# Mutating a minibinder against a Porphyromonas DUF4248 protein

A phenylalanine near the end of a helix marks the binding site on this target, a DUF4248 domain-containing protein from Porphyromonas. Tyrosines, acidic residues and the C-terminal tail surround it.

Target sequence: MSKTLKITSVNQMCSVKELATLYYVDVLPEVASRNLRRDIKEYPELYQSLVESGWSDRKRTFTPRQVELLRRFLGDPI

Starting binder, 78 residues: NAVEALLLEMAREFPAYAAVFRGQADIARREPRTFSEIARSVRKDLYRAYRTIGDFELYQPVLFRFDARLREIRRAQQ

Predicted complex (target, then binder):
């Protein structure tokens, strides 16, 4: 099982940095986090859904619902 | 070039996104990129094409298949 599947279990918040490193595997965690934060804004349908669920640019964690939204548009981590 | 071969296979398998995958295959043939750069670039192009095509149920499996296959290449090259 991938780390993303474990992290997205029903009861766990997920660090933005930790999740980002699963999506952007060849870069430092700080770069991965910055890439993920920038990239979700380029997906208007995803970003609007995240904001409606309580996301803001200041947040450092995703809820399980928000991770689910990310997977719908970004796919699974490589 | 395993990444180029994958992208050409994806173009054949998913005709609706063939232009995306062929364009990305040309890039893979001409310049080196990290797996993070490849994933980010391909995912963005797929989403942009999805905005024109409009079929989310087609877009999502294409995205998941690409991610899975790229992951296999990454593991093989460790």
């Amino acid at each position: 099982m991938s780390k993303t599947l474990k992290i997205t279990s029903v009861n766990q918040m997920c660090s933005v940095k930790e999740l980002a490193t699963l999506y952007y595997v060849d870069v430092l965690p700080e770069v991965a986090s910055r890439n993920l934060r920038r990239d979700i804004k380029e997906y208007p349908e995803l970003y609007q859904s995240l904001v409606e669920s309580g996301w803001s640019d200041r947040k450092r964690t995703f809820t399980p619902r928000q991770v689910e939204l990310l997977r719908r548009f970004l796919g699974d981590p490589i | 070039n395993a990444v180029e071969a994958l992208l050409l296979e994806m173009a054949r398998e998913f005709p609706a996104y063939a232009a995306v995958f062929r364009g990305q295959a040309d890039i893979a043939r001409r310049e080196p990129r990290t797996f993070s750069e490849i994933a980010r670039s391909v995912r963005k192009d797929l989403y942009r094409a999805y905005r024109t095509i409009g079929d989310f149920e087609l877009y999502q499996p294409v995205l998941f298949r690409f991610d899975a296959r790229l992951r296999e290449i990454r593991r093989a090259q460790q």

All structures and binding effects described here came from computational prediction, not from laboratory measurement.

The binder faced the target mainly through helices 3 and 4. Each mutant was built on, and compared with, the best design so far, called the reference. Target residues are always identified as such; all others belong to the binder.

## F35M+Y47F

The F35M+Y47F variant was predicted to bind less strongly, and was dropped. In helix 3, Phe35 had only grazed the target, whereas Tyr47 lay against target Tyr43, Pro44 and Phe73 and hydrogen-bonded to the backbone of target Glu45. Losing the tyrosine hydroxyl may have mattered, but the mutant could not be placed reliably, so its contacts were unknown.

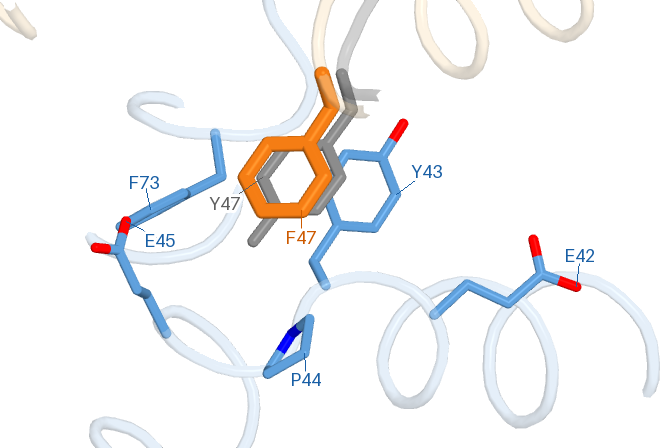
Y47F near target Tyr43, Pro44, Glu45 and Phe73, with the old side chain gray, the new one orange and target residues blue. Only one of the repeated predictions is pictured each time, with dashes for its possible hydrogen bonds; the description keeps to bonds found in a majority of the models.

## K44L

Our model estimated that K44L boosted binding, making this mutant the reference. Lys44, in helix 3, had formed salt bridges with target Asp39 and Glu42. Leucine gave those up but rested against target Glu42 and Tyr43, with its backbone hydrogen-bonded to the latter. Exposed salt bridges often contribute little because water competes for the charges, so covering an aromatic ring may have been the better trade.

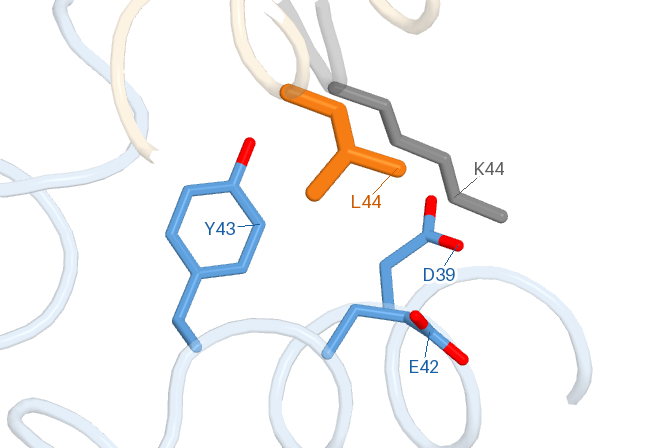
K44L beside target Asp39, Glu42 and Tyr43.

## E9R+E57D

For predicted binding, E9R+E57D was beneficial, and both mutations were carried forward. Neither position 9 in helix 1 nor position 57 in helix 4 touched the target consistently, before or after. Phe64 gained contact with target Asp76, and Asp67 with target Gly75, but the contacts did not reveal how either mutation might have helped.

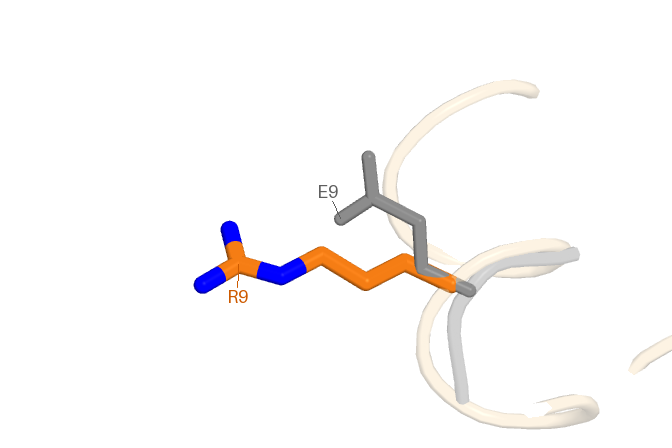
E9R, with no target residue near enough to be drawn.

## L44F+R48K

The L44F+R48K variant was expected to bind far less strongly, so the reference stood. In helix 3, Phe44 kept leucine's contacts with target Glu42 and Tyr43, while Lys48 lost the salt bridge that arginine had made to target Glu42. Lysine's shorter reach or phenylalanine's bulk could have been responsible; the pairing left this unresolved.

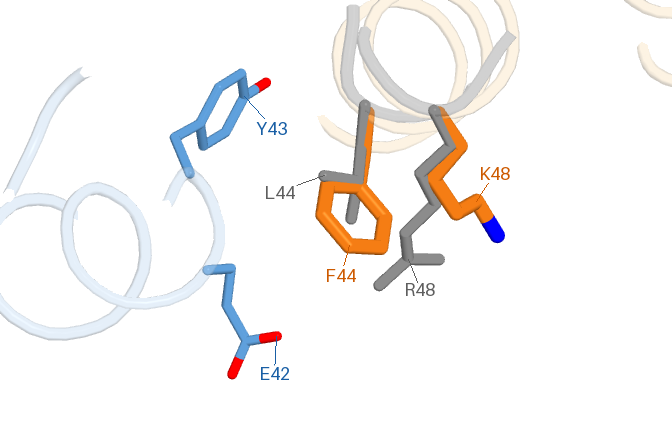
L44F+R48K beside target Glu42 and Tyr43.

## Y47F+D67R

Our model estimated that Y47F+D67R greatly diminished binding, and neither mutation was kept. Phe47 still met target Tyr43 and Pro44 but lost target Glu45 and Phe73, including the backbone hydrogen bond. In helix 4, Asp67 had touched target Gly75 and bonded to the backbone of target Asp76. Arginine retained that bond and reached target Ile78 and the backbone of target Leu74, where Arg43 lost its own hydrogen bond. Both the missing hydroxyl and competition between the arginines were plausible causes.

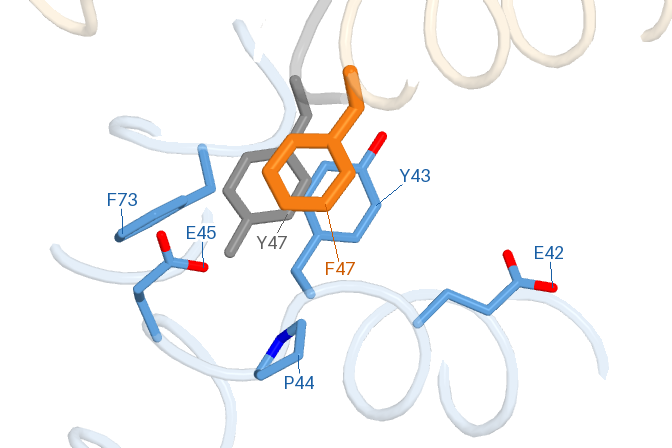
Y47F among target Glu42, Tyr43, Pro44, Glu45 and Phe73.

## Q60E

Q60E was computed to be detrimental to binding and was discarded. Gln60, in helix 4, had leaned on target Arg72 and hydrogen-bonded to its backbone. Glutamate formed a salt bridge with that arginine instead. A carboxylate cannot donate a hydrogen bond to a backbone carbonyl as an amide can, and the new charge pair apparently did not compensate.

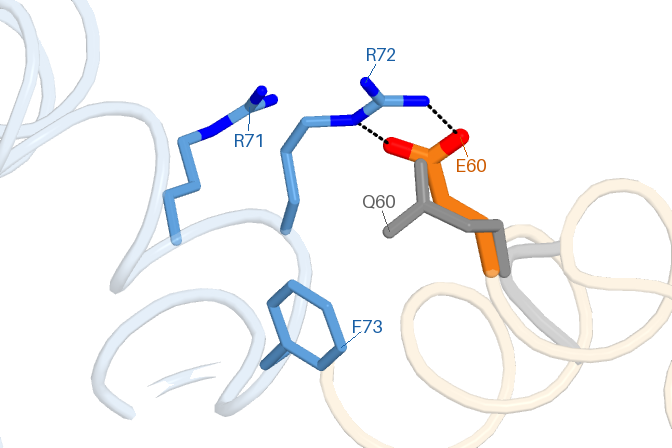
Q60E beside target Arg71, Arg72 and Phe73.

## L63S

The L63S variant was predicted to bind much more weakly, leaving the reference unchanged. From helix 4, Leu63 had covered target Phe73, Leu74 and Gly75, where a helix gives way to the tail. Small, polar serine held no lasting contact, and Arg40 also lost its salt bridge to target Asp39. This suggested that leucine was a hydrophobic anchor that helped seat the wider interface.

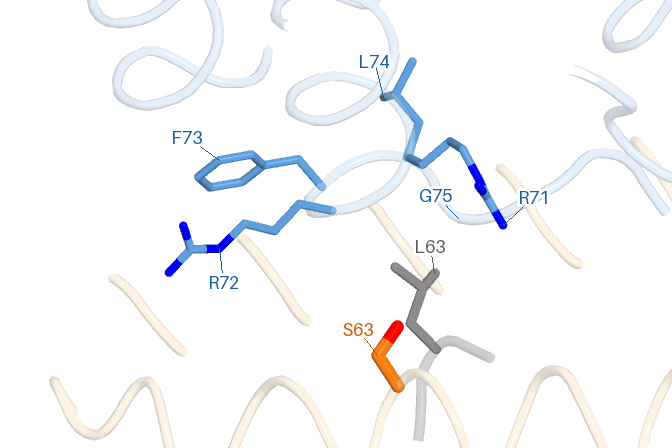
L63S near target Phe73, Leu74 and Gly75.

## D67A

Our model estimated that D67A strengthened binding, and this mutant became the reference. Asp67 had contacted target Gly75 and bonded to the backbone of target Asp76; alanine simply nestled against the latter residue. Farther away, Phe35 and Ser36 gained hydrogen bonds with target Asp26. Removing a negative charge beside an acidic residue, and the cost of stripping water from it, may have outweighed the lost bond.

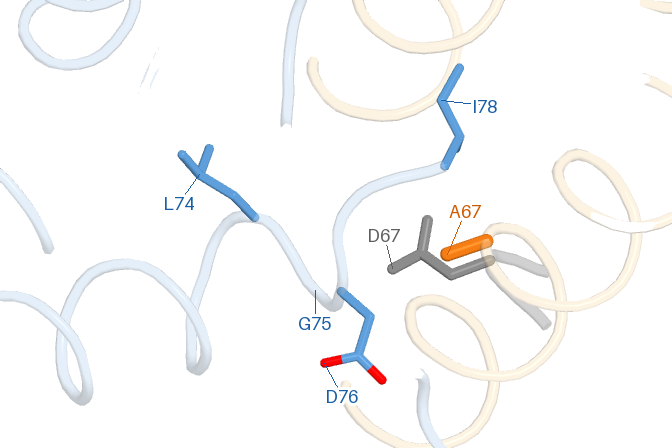
D67A beside target Leu74, Gly75, Asp76 and Ile78.

## Y47I

For modelled binding, Y47I was strongly detrimental, so tyrosine stayed. Of target Tyr43, Pro44, Glu45 and Phe73, isoleucine reached only the first, and the hydrogen bond to the target backbone disappeared. New contacts from Arg51 did not rescue the mutant. Changed on its own here, position 47 appeared to need tyrosine's long ring and polar tip, consistent with both mutants containing Y47F.

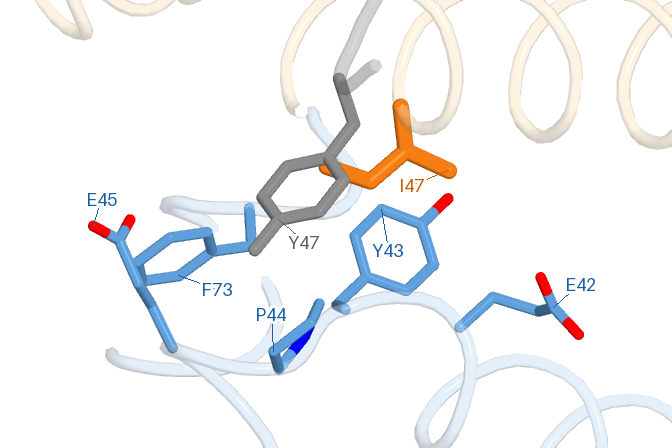
Y47I near target Tyr43, Pro44, Glu45 and Phe73.

## F56L

The F56L variant was expected to bind about as strongly as the reference, and was not adopted. Phe56, in helix 4, had lain against target Arg72 and Phe73, whereas leucine merely brushed the latter. Arg51 also lost its salt bridge to target Glu45. These contacts seemingly added little, a reminder that a residue can touch the target without being essential.

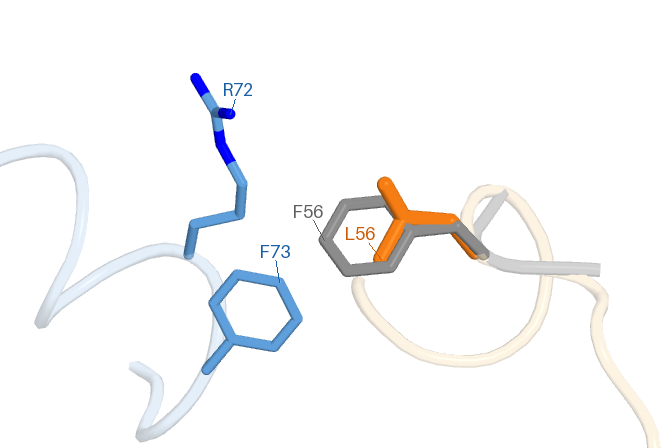
F56L beside target Arg72 and Phe73.

## Y59L

Our model estimated that Y59L left binding essentially unchanged, and the reference was retained. Tyr59, in helix 4, had touched target Phe73 and hydrogen-bonded to its backbone. Leucine made no persistent contact, although neighboring Gln60 settled against target Arg72. Either the tyrosine's contacts were dispensable or that adjustment offset their loss.

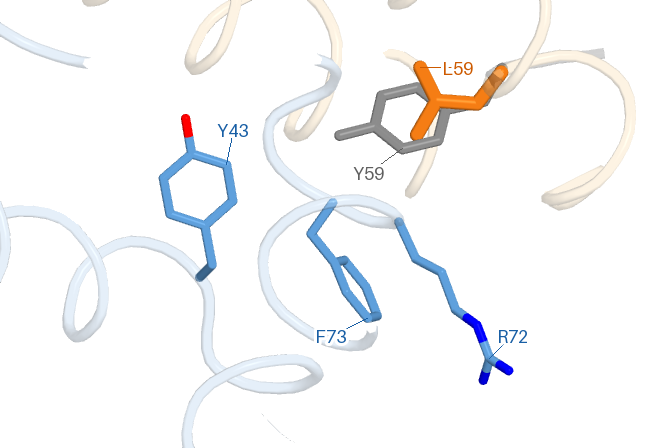
Y59L near target Tyr43, Arg72 and Phe73.

## F35L

For predicted binding, F35L was roughly neutral, and it was not carried forward. Phe35 had bonded to target Asp26 through its backbone. Leucine only skimmed target Asp26 and Ile78, and Thr34 and Ser36 lost some contacts with that aspartate. This edge of the interface appeared forgiving, with no particular need for an aromatic ring.

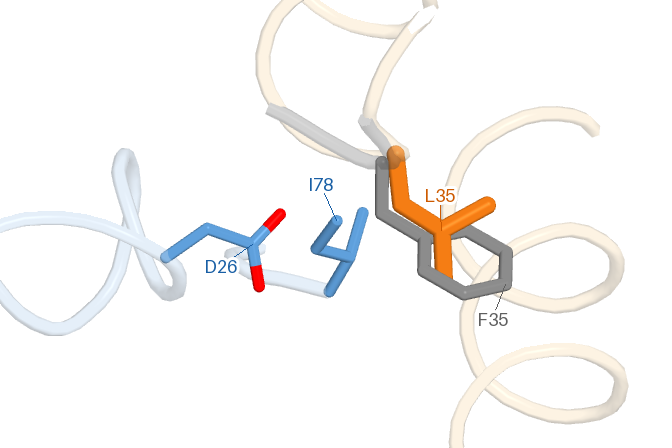
F35L beside target Asp26 and Ile78.

## F56P+Y59T

The F56P+Y59T variant was predicted to bind less strongly and was set aside. Neither new residue maintained the contacts with target Arg72 or Phe73, and Arg43 lost contacts with target Tyr23 and the backbone of target Leu74. Leucine had been tolerated at each position separately. Removing both rings may therefore have been too much, or proline and threonine, both poor helix formers, may have unsettled helix 4.

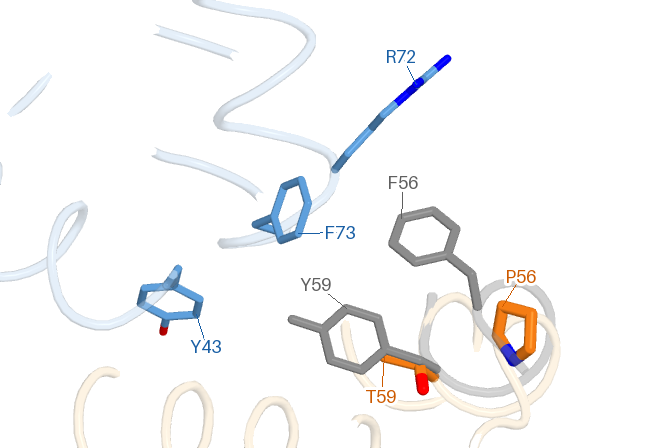
F56P+Y59T near target Tyr43, Arg72 and Phe73.

## L44D+A67S

Our model estimated that L44D+A67S diminished binding, so the reference held. Asp44 hydrogen-bonded to target Tyr43 but lacked leucine's packing against target Glu42 and Tyr43. Ser67 made only glancing contact with the target's tail, where alanine had sat against target Asp76, and Arg43 switched partners. A negative charge near target Glu42 was a plausible liability, though the serine could also have contributed.

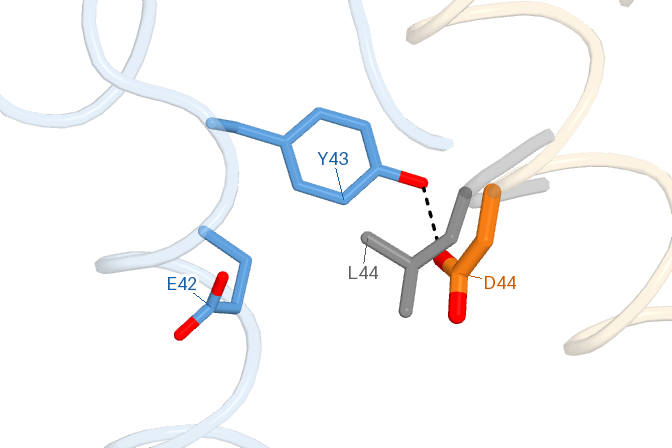
L44D beside target Glu42 and Tyr43.

## S36N+L44A

S36N+L44A was computed to be about neutral for binding, and was not kept. In helix 3, Asn36 preserved serine's contacts with target Tyr24 and Val25 but not those with target Asp26. Ala44 retained only the backbone hydrogen bond to target Tyr43, while Arg40 gained a salt bridge to target Glu42. Unless these other changes compensated, being uncharged may have mattered more than size at position 44.

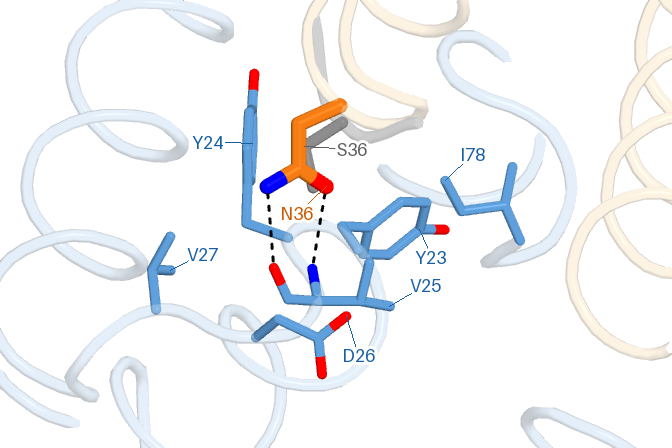
S36N near target Tyr24, Val25 and Asp26.

## Y59V

The Y59V variant was expected to bind more weakly, and was rejected. Valine lost tyrosine's contacts with target Phe73, but so had the tolerated leucine, so that loss alone was no explanation. Here Arg43 also let go of target Tyr23 and the backbone of target Leu74 and Asp76. Valine, like threonine, branches next to the backbone and suits helices less than leucine does, which may have shifted how the binder sat.

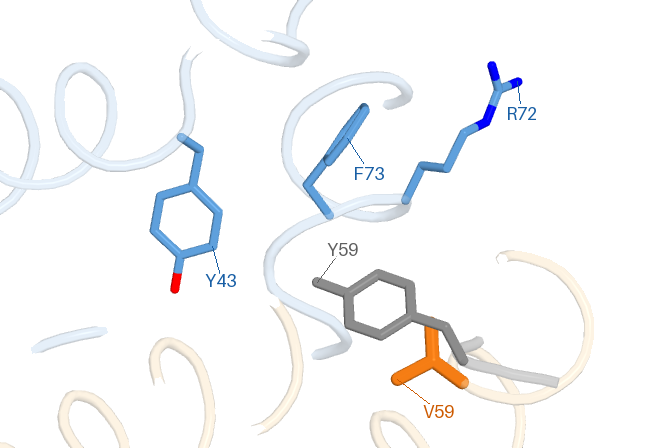
Y59V near target Tyr43, Arg72 and Phe73.

## The final design

The best design was E9R+K44L+E57D+D67A. It was predicted to bind far better than the starting binder, and its interface was modelled with confidence.

Final sequence: NAVEALLLRMAREFPAYAAVFRGQADIARREPRTFSEIARSVRLDLYRAYRTIGDFDLYQPVLFRFAARLREIRRAQQ

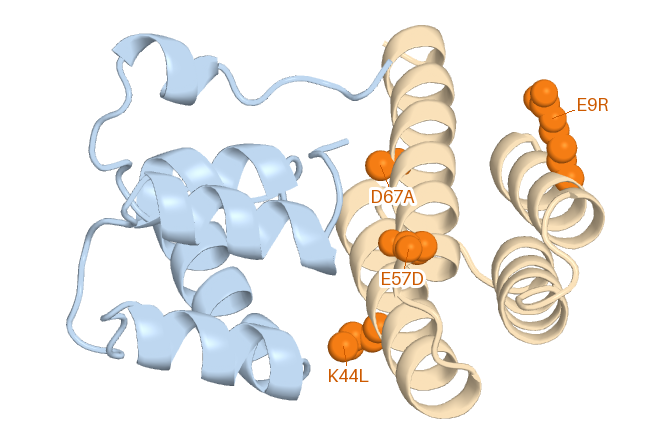
The whole final complex, with the target pale blue, the binder pale orange and side chains that differ from the start as orange spheres.

## What this target wants from a binder

The predictions favored two anchors around target Phe73. Tyrosine at position 47 spanned target Tyr43 to Glu45 and bonded to the backbone there, while hydrophobic leucine at 63 covered target Phe73 to Gly75. The replacement tested alone at each caused a large predicted loss.

Near the target's acidic residues, the predictions favored modest nonpolar side chains: leucine or perhaps alanine at 44, and alanine at 67. Glutamine was preferred to glutamate at 60, so at both 44 and 60 a neutral residue beat a salt bridge. Keeping Arg48, and adopting Arg9 with Asp57, had support only from paired mutations. Positions 35, 56 and 59 each accepted leucine.

The predictions argued against shrinking the anchors, placing acidic residues at 60 or 67, and putting valine at 59. Less certainly, because these came in pairs, they disfavored aspartate or phenylalanine at 44, proline at 56, threonine at 59, and arginine or serine at 67.